# Mutating a minibinder against endoribonuclease YbeY

The target is endoribonuclease YbeY from Gammaproteobacteria.

Target sequence: MTINLSSDEKYYLSDKLLNDLNKMFKHISSKEGLEDNNVNLRFVSSKEMKELNSHYRGINTDTNVLSFENQDLSKDHTKNIGDIAISYSYVKNEAITQEKNLDDHIMHMFTHGILHILGYDHNNNHQANNMESKEIEFLSKFNIINPYTL

Starting binder sequence: LPNVELTDEDKAEIRDAAVRILAEYNGFRALIKLALEDWLEERFGVPFDVQVIPKDNIFIIYVKQLPGGPNSAKLWITIKNDGDEIVATVSDN

Predicted starting complex, target first:
Amino acid sequence: MTINLSSDEKYYLSDKLLNDLNKMFKHISSKEGLEDNNVNLRFVSSKEMKELNSHYRGINTDTNVLSFENQDLSKDHTKNIGDIAISYSYVKNEAITQEKNLDDHIMHMFTHGILHILGYDHNNNHQANNMESKEIEFLSKFNIINPYTL
Amino acid sequence: LPNVELTDEDKAEIRDAAVRILAEYNGFRALIKLALEDWLEERFGVPFDVQVIPKDNIFIIYVKQLPGGPNSAKLWITIKNDGDEIVATVSDN
């Protein structure tokens, strides 16, 4: 399996969403020139996200998505590119507040996390525009409306 | 902080904790690192660094006491999952 999926609680994730996440990962991997790779995806509670954010970022709050690039010494012999944590409750509340479909918003968070692992960044306006353009392009293949114009 | 001397029982306990934590998080490296470091510090009273190195169906977990040095505790745990069973070994060289 190209996505190693886990969660700390049982969250509702439709079969269509899980299939679309796999298709998105394959699509991004192909467009970015990666072969035979895998990624860890975990849906987490606010508690688990706060632990990750506090430990790795020094920020004791929930957030929507965190990603962690695999930079270990064995990367020549591993196809695992890194970890993506999505806070289910945070993303659900964001989708409600922004009047977005939850599955589309999860697809966006996943796409965002993958691009971070692949080295895209948003530290300045040029980098942010490039990353957002890639997100829009990838999301459009799944008929997901540009999340930045809503 | 004083160096921790790991007995054979301590090493087996760390190995078993690593196996349990790896299974709990289904190989999610960032949480395995955090959870095992927290467990080690609570159990031994000193901070540790944990590196989680996935390689096919094998995880190599490198555990070292902080601050590092020639006499600081170090341990390698190899965990292989072949679908039907989990085989774990520990080394301290």

All structures and binding effects described here are computed, not measured.

## Step 1: E37N and I53R

What happens when the binder takes E37N in helix 2 and I53R in strand 1?

Result: Predicted binding is essentially unchanged, and the starting design remains the parent. N37 gives up a marginal contact with target H55, and R53 loses the isoleucine's packing against target D72. Binder residues 25 to 27 also shed contacts, apparently at little net cost.

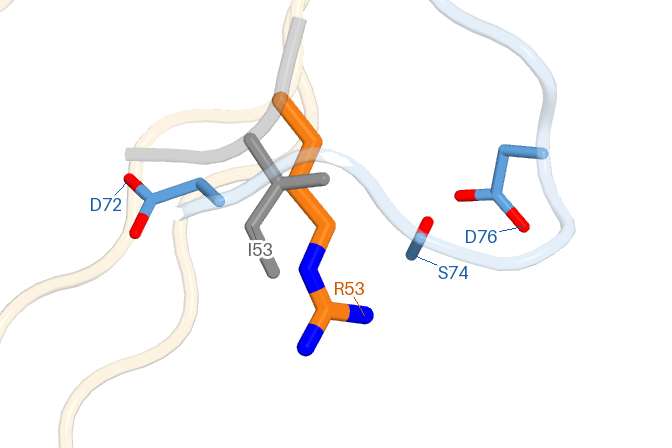
I53R near target D72, S74 and D76, with the old side chain gray, the new one orange and target residues blue. Here and below, any dashes link polar atoms that lie close in one sampled model; the discussion ignores those that don't recur across predictions.

## Step 2: R29H

What does R29H do in binder helix 2?

Result: The modelled interface deteriorates sharply, and the mutation is dropped. Histidine still hydrogen bonds to target D83, but lacks arginine's salt bridge to it and packing against target N70. Binder L31 also leaves target R42. In this parent, the shorter, mostly neutral side chain seems to leave those losses uncompensated.

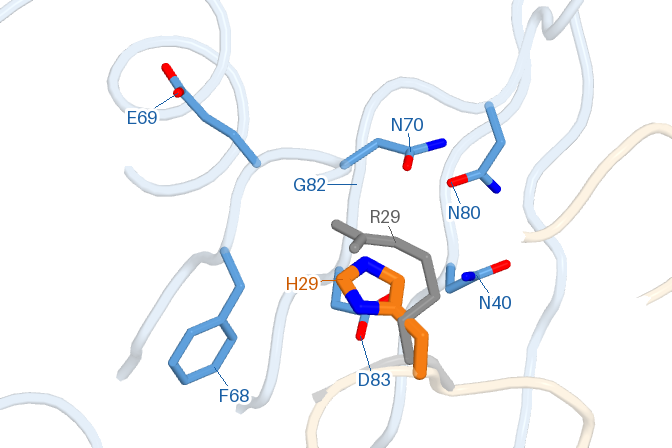
R29H with target F68, N70 and D83.

## Step 3: F28D

How does the binder respond to F28D, in the loop before helix 2?

Result: Predicted binding is greatly reduced, so F28 stays. Its ring nestles among target N40, R42, D83, I84 and A85, whereas the variant cannot be placed reliably. Aspartate probably underfills this site and brings negative charge close to target D83.

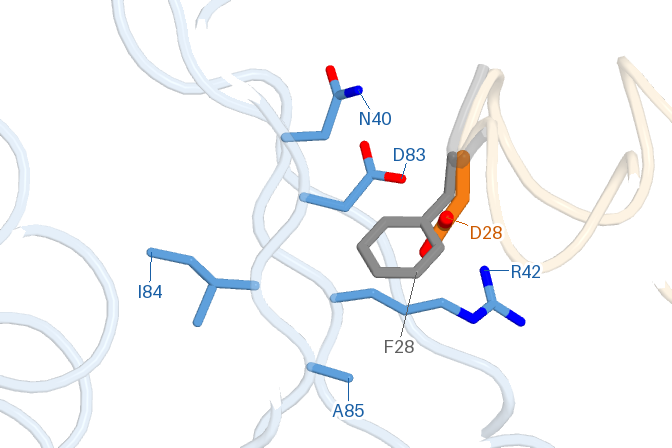
F28D laid onto the parent's pose, with target N40, R42, D83, I84 and A85.

## Step 4: V52L

What follows from V52L in binder strand 1?

Result: The modelled interface deteriorates, and valine is retained. V52 has no stable target contact, while leucine grazes target D72. Binder R29 and L34 gain contacts with target N70 and Y56, but R29 loses its salt bridge, and binder F28 and L31 separate from target N40 and R42. The larger side chain may shift how the binder sits.

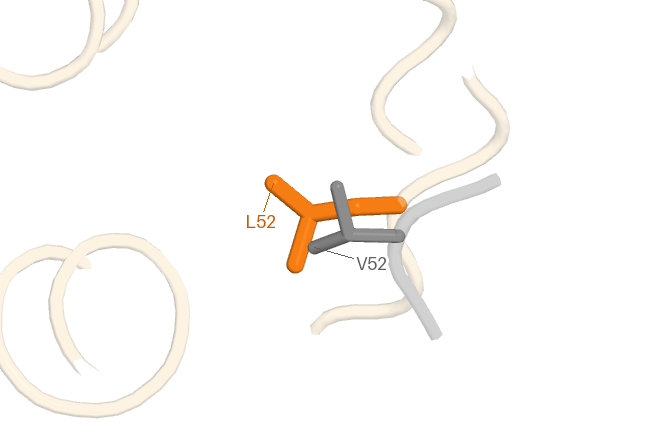
V52L, with no target residue close enough to draw.

## Step 5: R29H, P54Q and K55Q

What if R29H in binder helix 2 comes with P54Q and K55Q in strand 1?

Result: Predicted binding is improved, making this the new parent. H29 lacks the salt bridge but lies against both target N70 and D83. At binder position 54, the backbone hydrogen bond moves from target T78 to N70, and glutamine also bonds to target N80. Q55 exchanges packing against target H77 for packing and hydrogen bonding with D72, while binder I53 reaches target Q71.

Since R29H alone is harmful, the altered strand probably provides a setting that suits histidine, though no single mutation can take the credit.

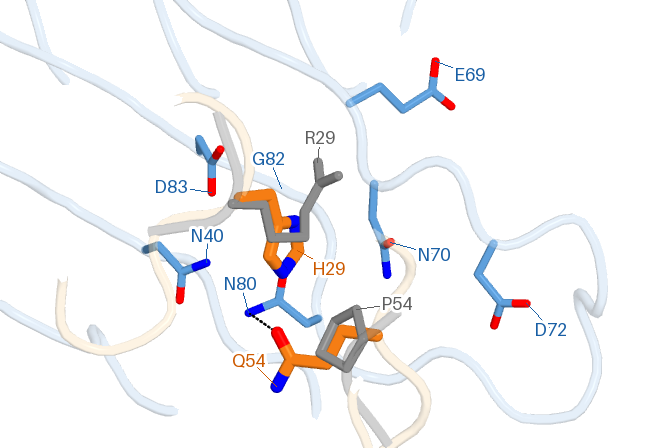
R29H and P54Q with target N70, D72, N80 and D83.

## Step 6: L34F and V52S

How do L34F in binder helix 2 and V52S in strand 1 fare?

Result: The pair greatly reduces predicted binding and is discarded. In the parent, L34 rests against target E51 and H55, and V52 brushes target N70 and Q71. The variant's placement is uncertain. A bulky ring might crowd the target helix, or serine might support the binder strand less well than valine.

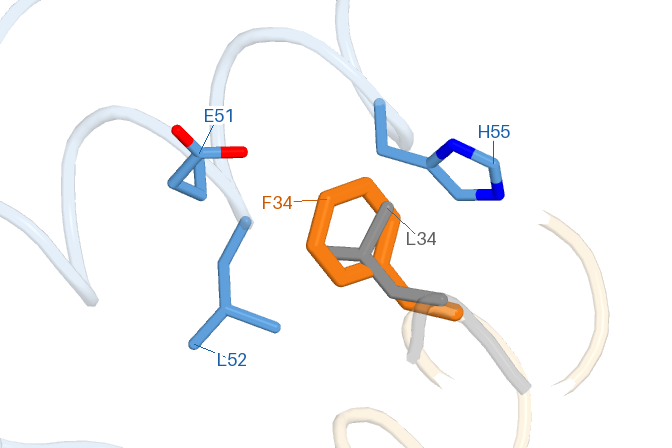
L34F with target E51, L52 and H55.

## Step 7: K33A and P70S

What comes of K33A in binder helix 2 together with P70S in a loop?

Result: The modelled interface improves, and both mutations carry forward. Lysine's packing against target Y56 shrinks to a faint contact with alanine, while binder position 70 has no lasting target contact either way. The contacts do not explain the gain.

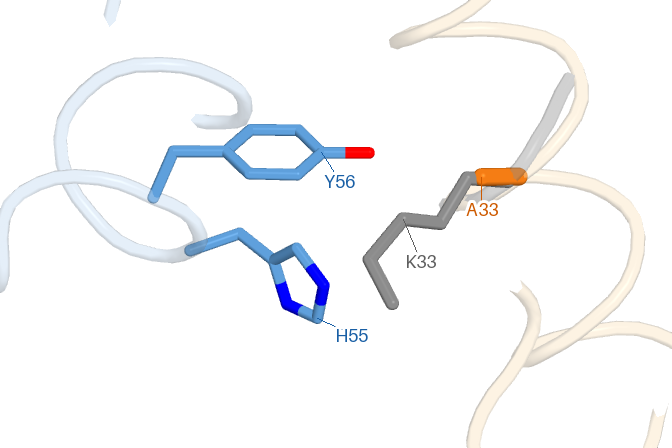
K33A with target H55 and Y56.

## Step 8: E85D

What is the effect of E85D in a binder loop?

Result: Predicted binding stays about level, and the parent is kept. Neither residue engages the target steadily, so shortening the side chain while preserving its charge plausibly matters little.

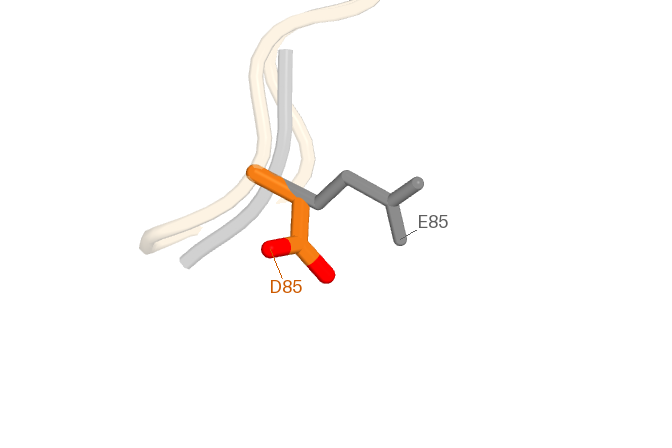
E85D, with no target residue near enough to show.

## Step 9: N71P

How does N71P, in a binder loop, affect the design?

Result: The modelled interface is much the same, and the mutation is not adopted. Neither asparagine nor proline holds a target contact here, and the loop appears to tolerate proline's restricted backbone.

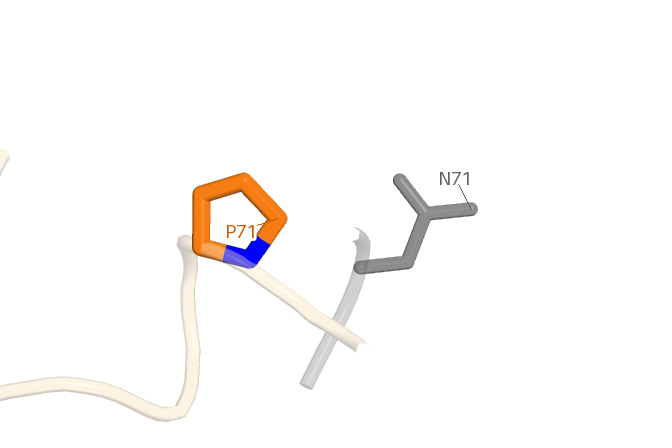
N71P, with the old binder laid onto the new pose and no target residue close enough to draw.

## Step 10: E37D, I53P and D56T

What happens with E37D in binder helix 2, I53P in strand 1 and D56T in the following loop?

Result: Predicted binding falls steeply, so the parent stands. There, E37 hydrogen bonds to target H55, I53 lies against target Q71 and D72, and D56 skims target H77 and K79. No dependable arrangement emerges for the variant. Proline is a plausible culprit because it disrupts strand hydrogen bonding, but its effect is not isolated.

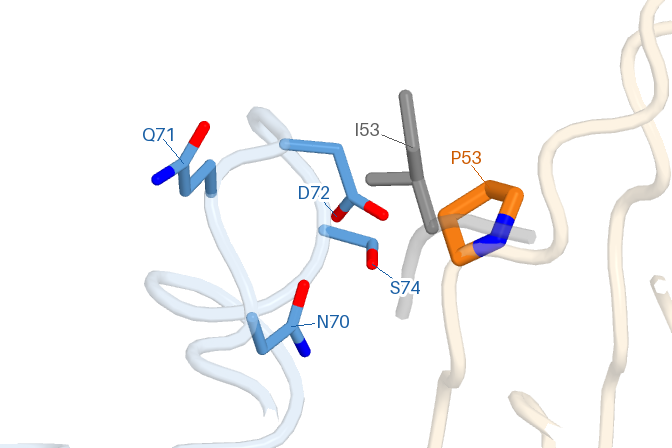
I53P with target N70, Q71, D72 and S74.

## Step 11: E37S

What does E37S do in binder helix 2?

Result: Predicted binding is improved, and S37 joins the parent. Glutamate's hydrogen bond to target H55 gives way to a glancing contact, so the contacts alone do not account for the gain. Holding a long, charged side chain there may cost more than its bond returns.

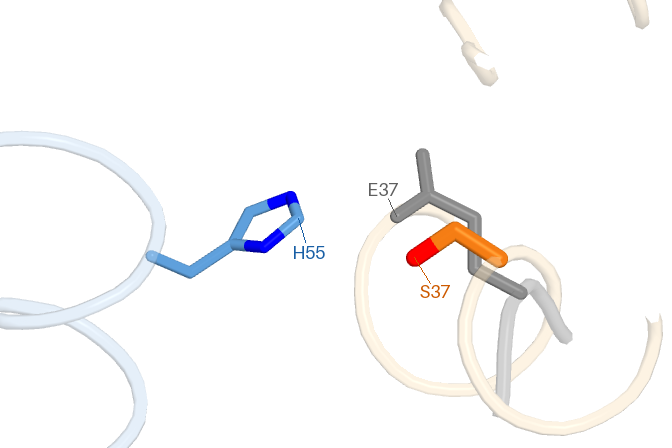
E37S beside target H55.

## Step 12: Q54K

How does the design respond to Q54K in binder strand 1?

Result: A large deterioration of the modelled interface leaves Q54 in place. Lysine loses the packing against target N80, and its backbone bonds to target T78 instead of N70. Binder H29, I53 and Q55 also lose interactions with target N70, Q71 and D72, respectively. Neutral glutamine may help seat this whole region.

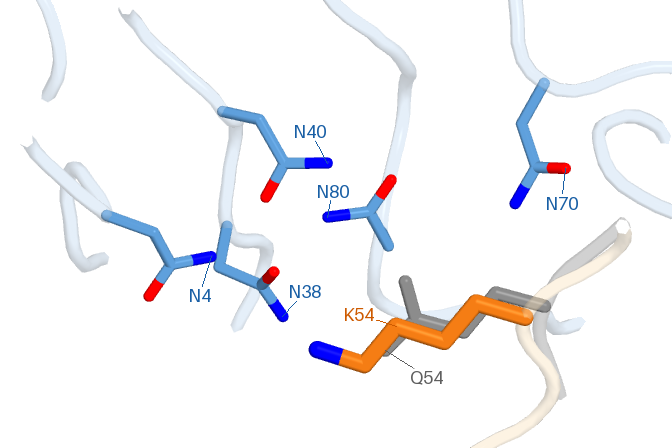
Q54K with target N40, N70 and N80.

## Step 13: H29R, S37E and Q55K

What if H29R and S37E in binder helix 2 and Q55K in strand 1 restore their starting residues?

Result: Predicted binding is much reduced, and none is kept. R29 regains the salt bridge to target D83 and bonds to the backbone of target F68 and E69. E37 again bonds to target H55, and binder Q54 adds bonds to target N40 and T78.

However, K55 loses target D72, while binder L31 and I53 lose target E48 and Q71. The added polar bonds seemingly cannot offset these losses.

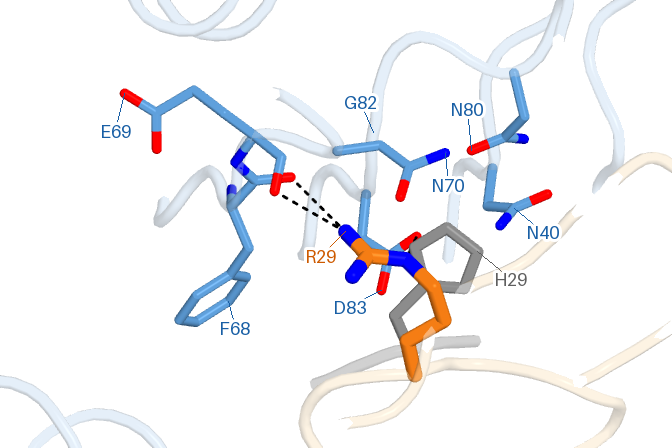
H29R with target F68, E69, N70 and D83.

## Step 14: A30E, Q55R and I61L

How do A30E in binder helix 2, Q55R in strand 1 and I61L in strand 2 fare?

Result: The modelled interface deteriorates severely, and the parent is retained. E30 keeps alanine's contacts with target Y56 and F68, but loses the backbone hydrogen bond to target D83 and puts a negative charge beside it. R55 forms a salt bridge with target D72 and a hydrogen bond to S74, while binder position 61 has no steady target contact. Repulsion at E30 is a likely cause, though it is not tested alone.

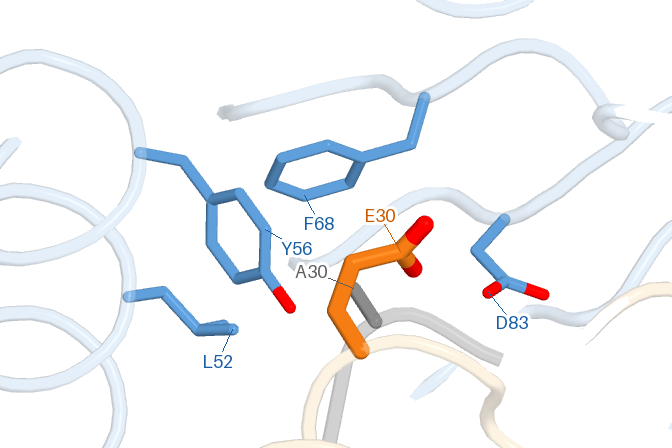
A30E with target L52, Y56, F68 and D83.

## Step 15: I53N and Q54I

What follows from I53N and Q54I in binder strand 1?

Result: Predicted binding drops far below the parent's, and both are rejected. N53 meets target L73 instead of Q71 and D72. I54 keeps contact with target N70 and N80 and adds a backbone bond to T78. Binder H29 gains a bond to target D83, but binder Q55 leaves target D72 and H77 for D76. Losing the hold around D72 may outweigh the gains.

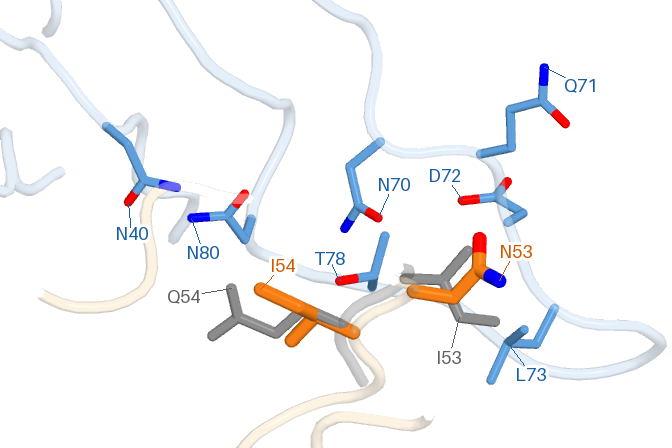
Q54I and I53N with target N70, Q71, D72, L73, T78 and N80.

## The best design

The design from step 11 is best overall, with predicted binding greatly improved over the start and a confidently modelled interface. It carries R29H, K33A, E37S, P54Q, K55Q and P70S.

Final binder sequence: LPNVELTDEDKAEIRDAAVRILAEYNGFHALIALALSDWLEERFGVPFDVQVIQQDNIFIIYVKQLPGGSNSAKLWITIKNDGDEIVATVSDN

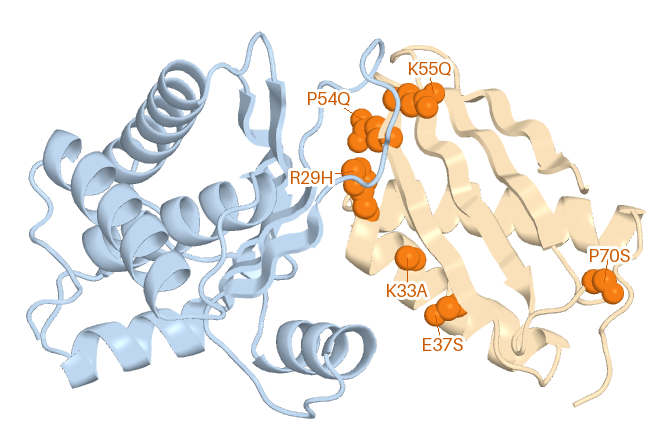
The final complex, with the target pale blue, the binder pale orange and side chains that differ from the start as orange spheres.

## What does YbeY want from a binder?

The predictions favor an aromatic binder F28 against target N40, R42 and D83 to A85, and a small A30 against target Y56 and F68. Binder leucines 31 and 34 cover the target helix from E48 to H55. The backbones of binder G27, H29 and A30 supply hydrogen bonds to target N40, D83 and Y56.

Along the binder strand, they favor hydrophobic I53 followed by neutral, polar Q54 and Q55, engaging target N70 to D72, H77 and N80, with binder D56 bonding to target H77. Binder H29 is favored only alongside those glutamines. Small residues suit binder position 37 and possibly 33, where alanine is tested only with P70S.

The predictions argue against acidic residues at binder position 28 and probably 30, both near target D83, and against leucine at 52 or lysine at 54. Combinations that loosen the strand's hold on target Q71 and D72 fare poorly, even when they add polar bonds elsewhere.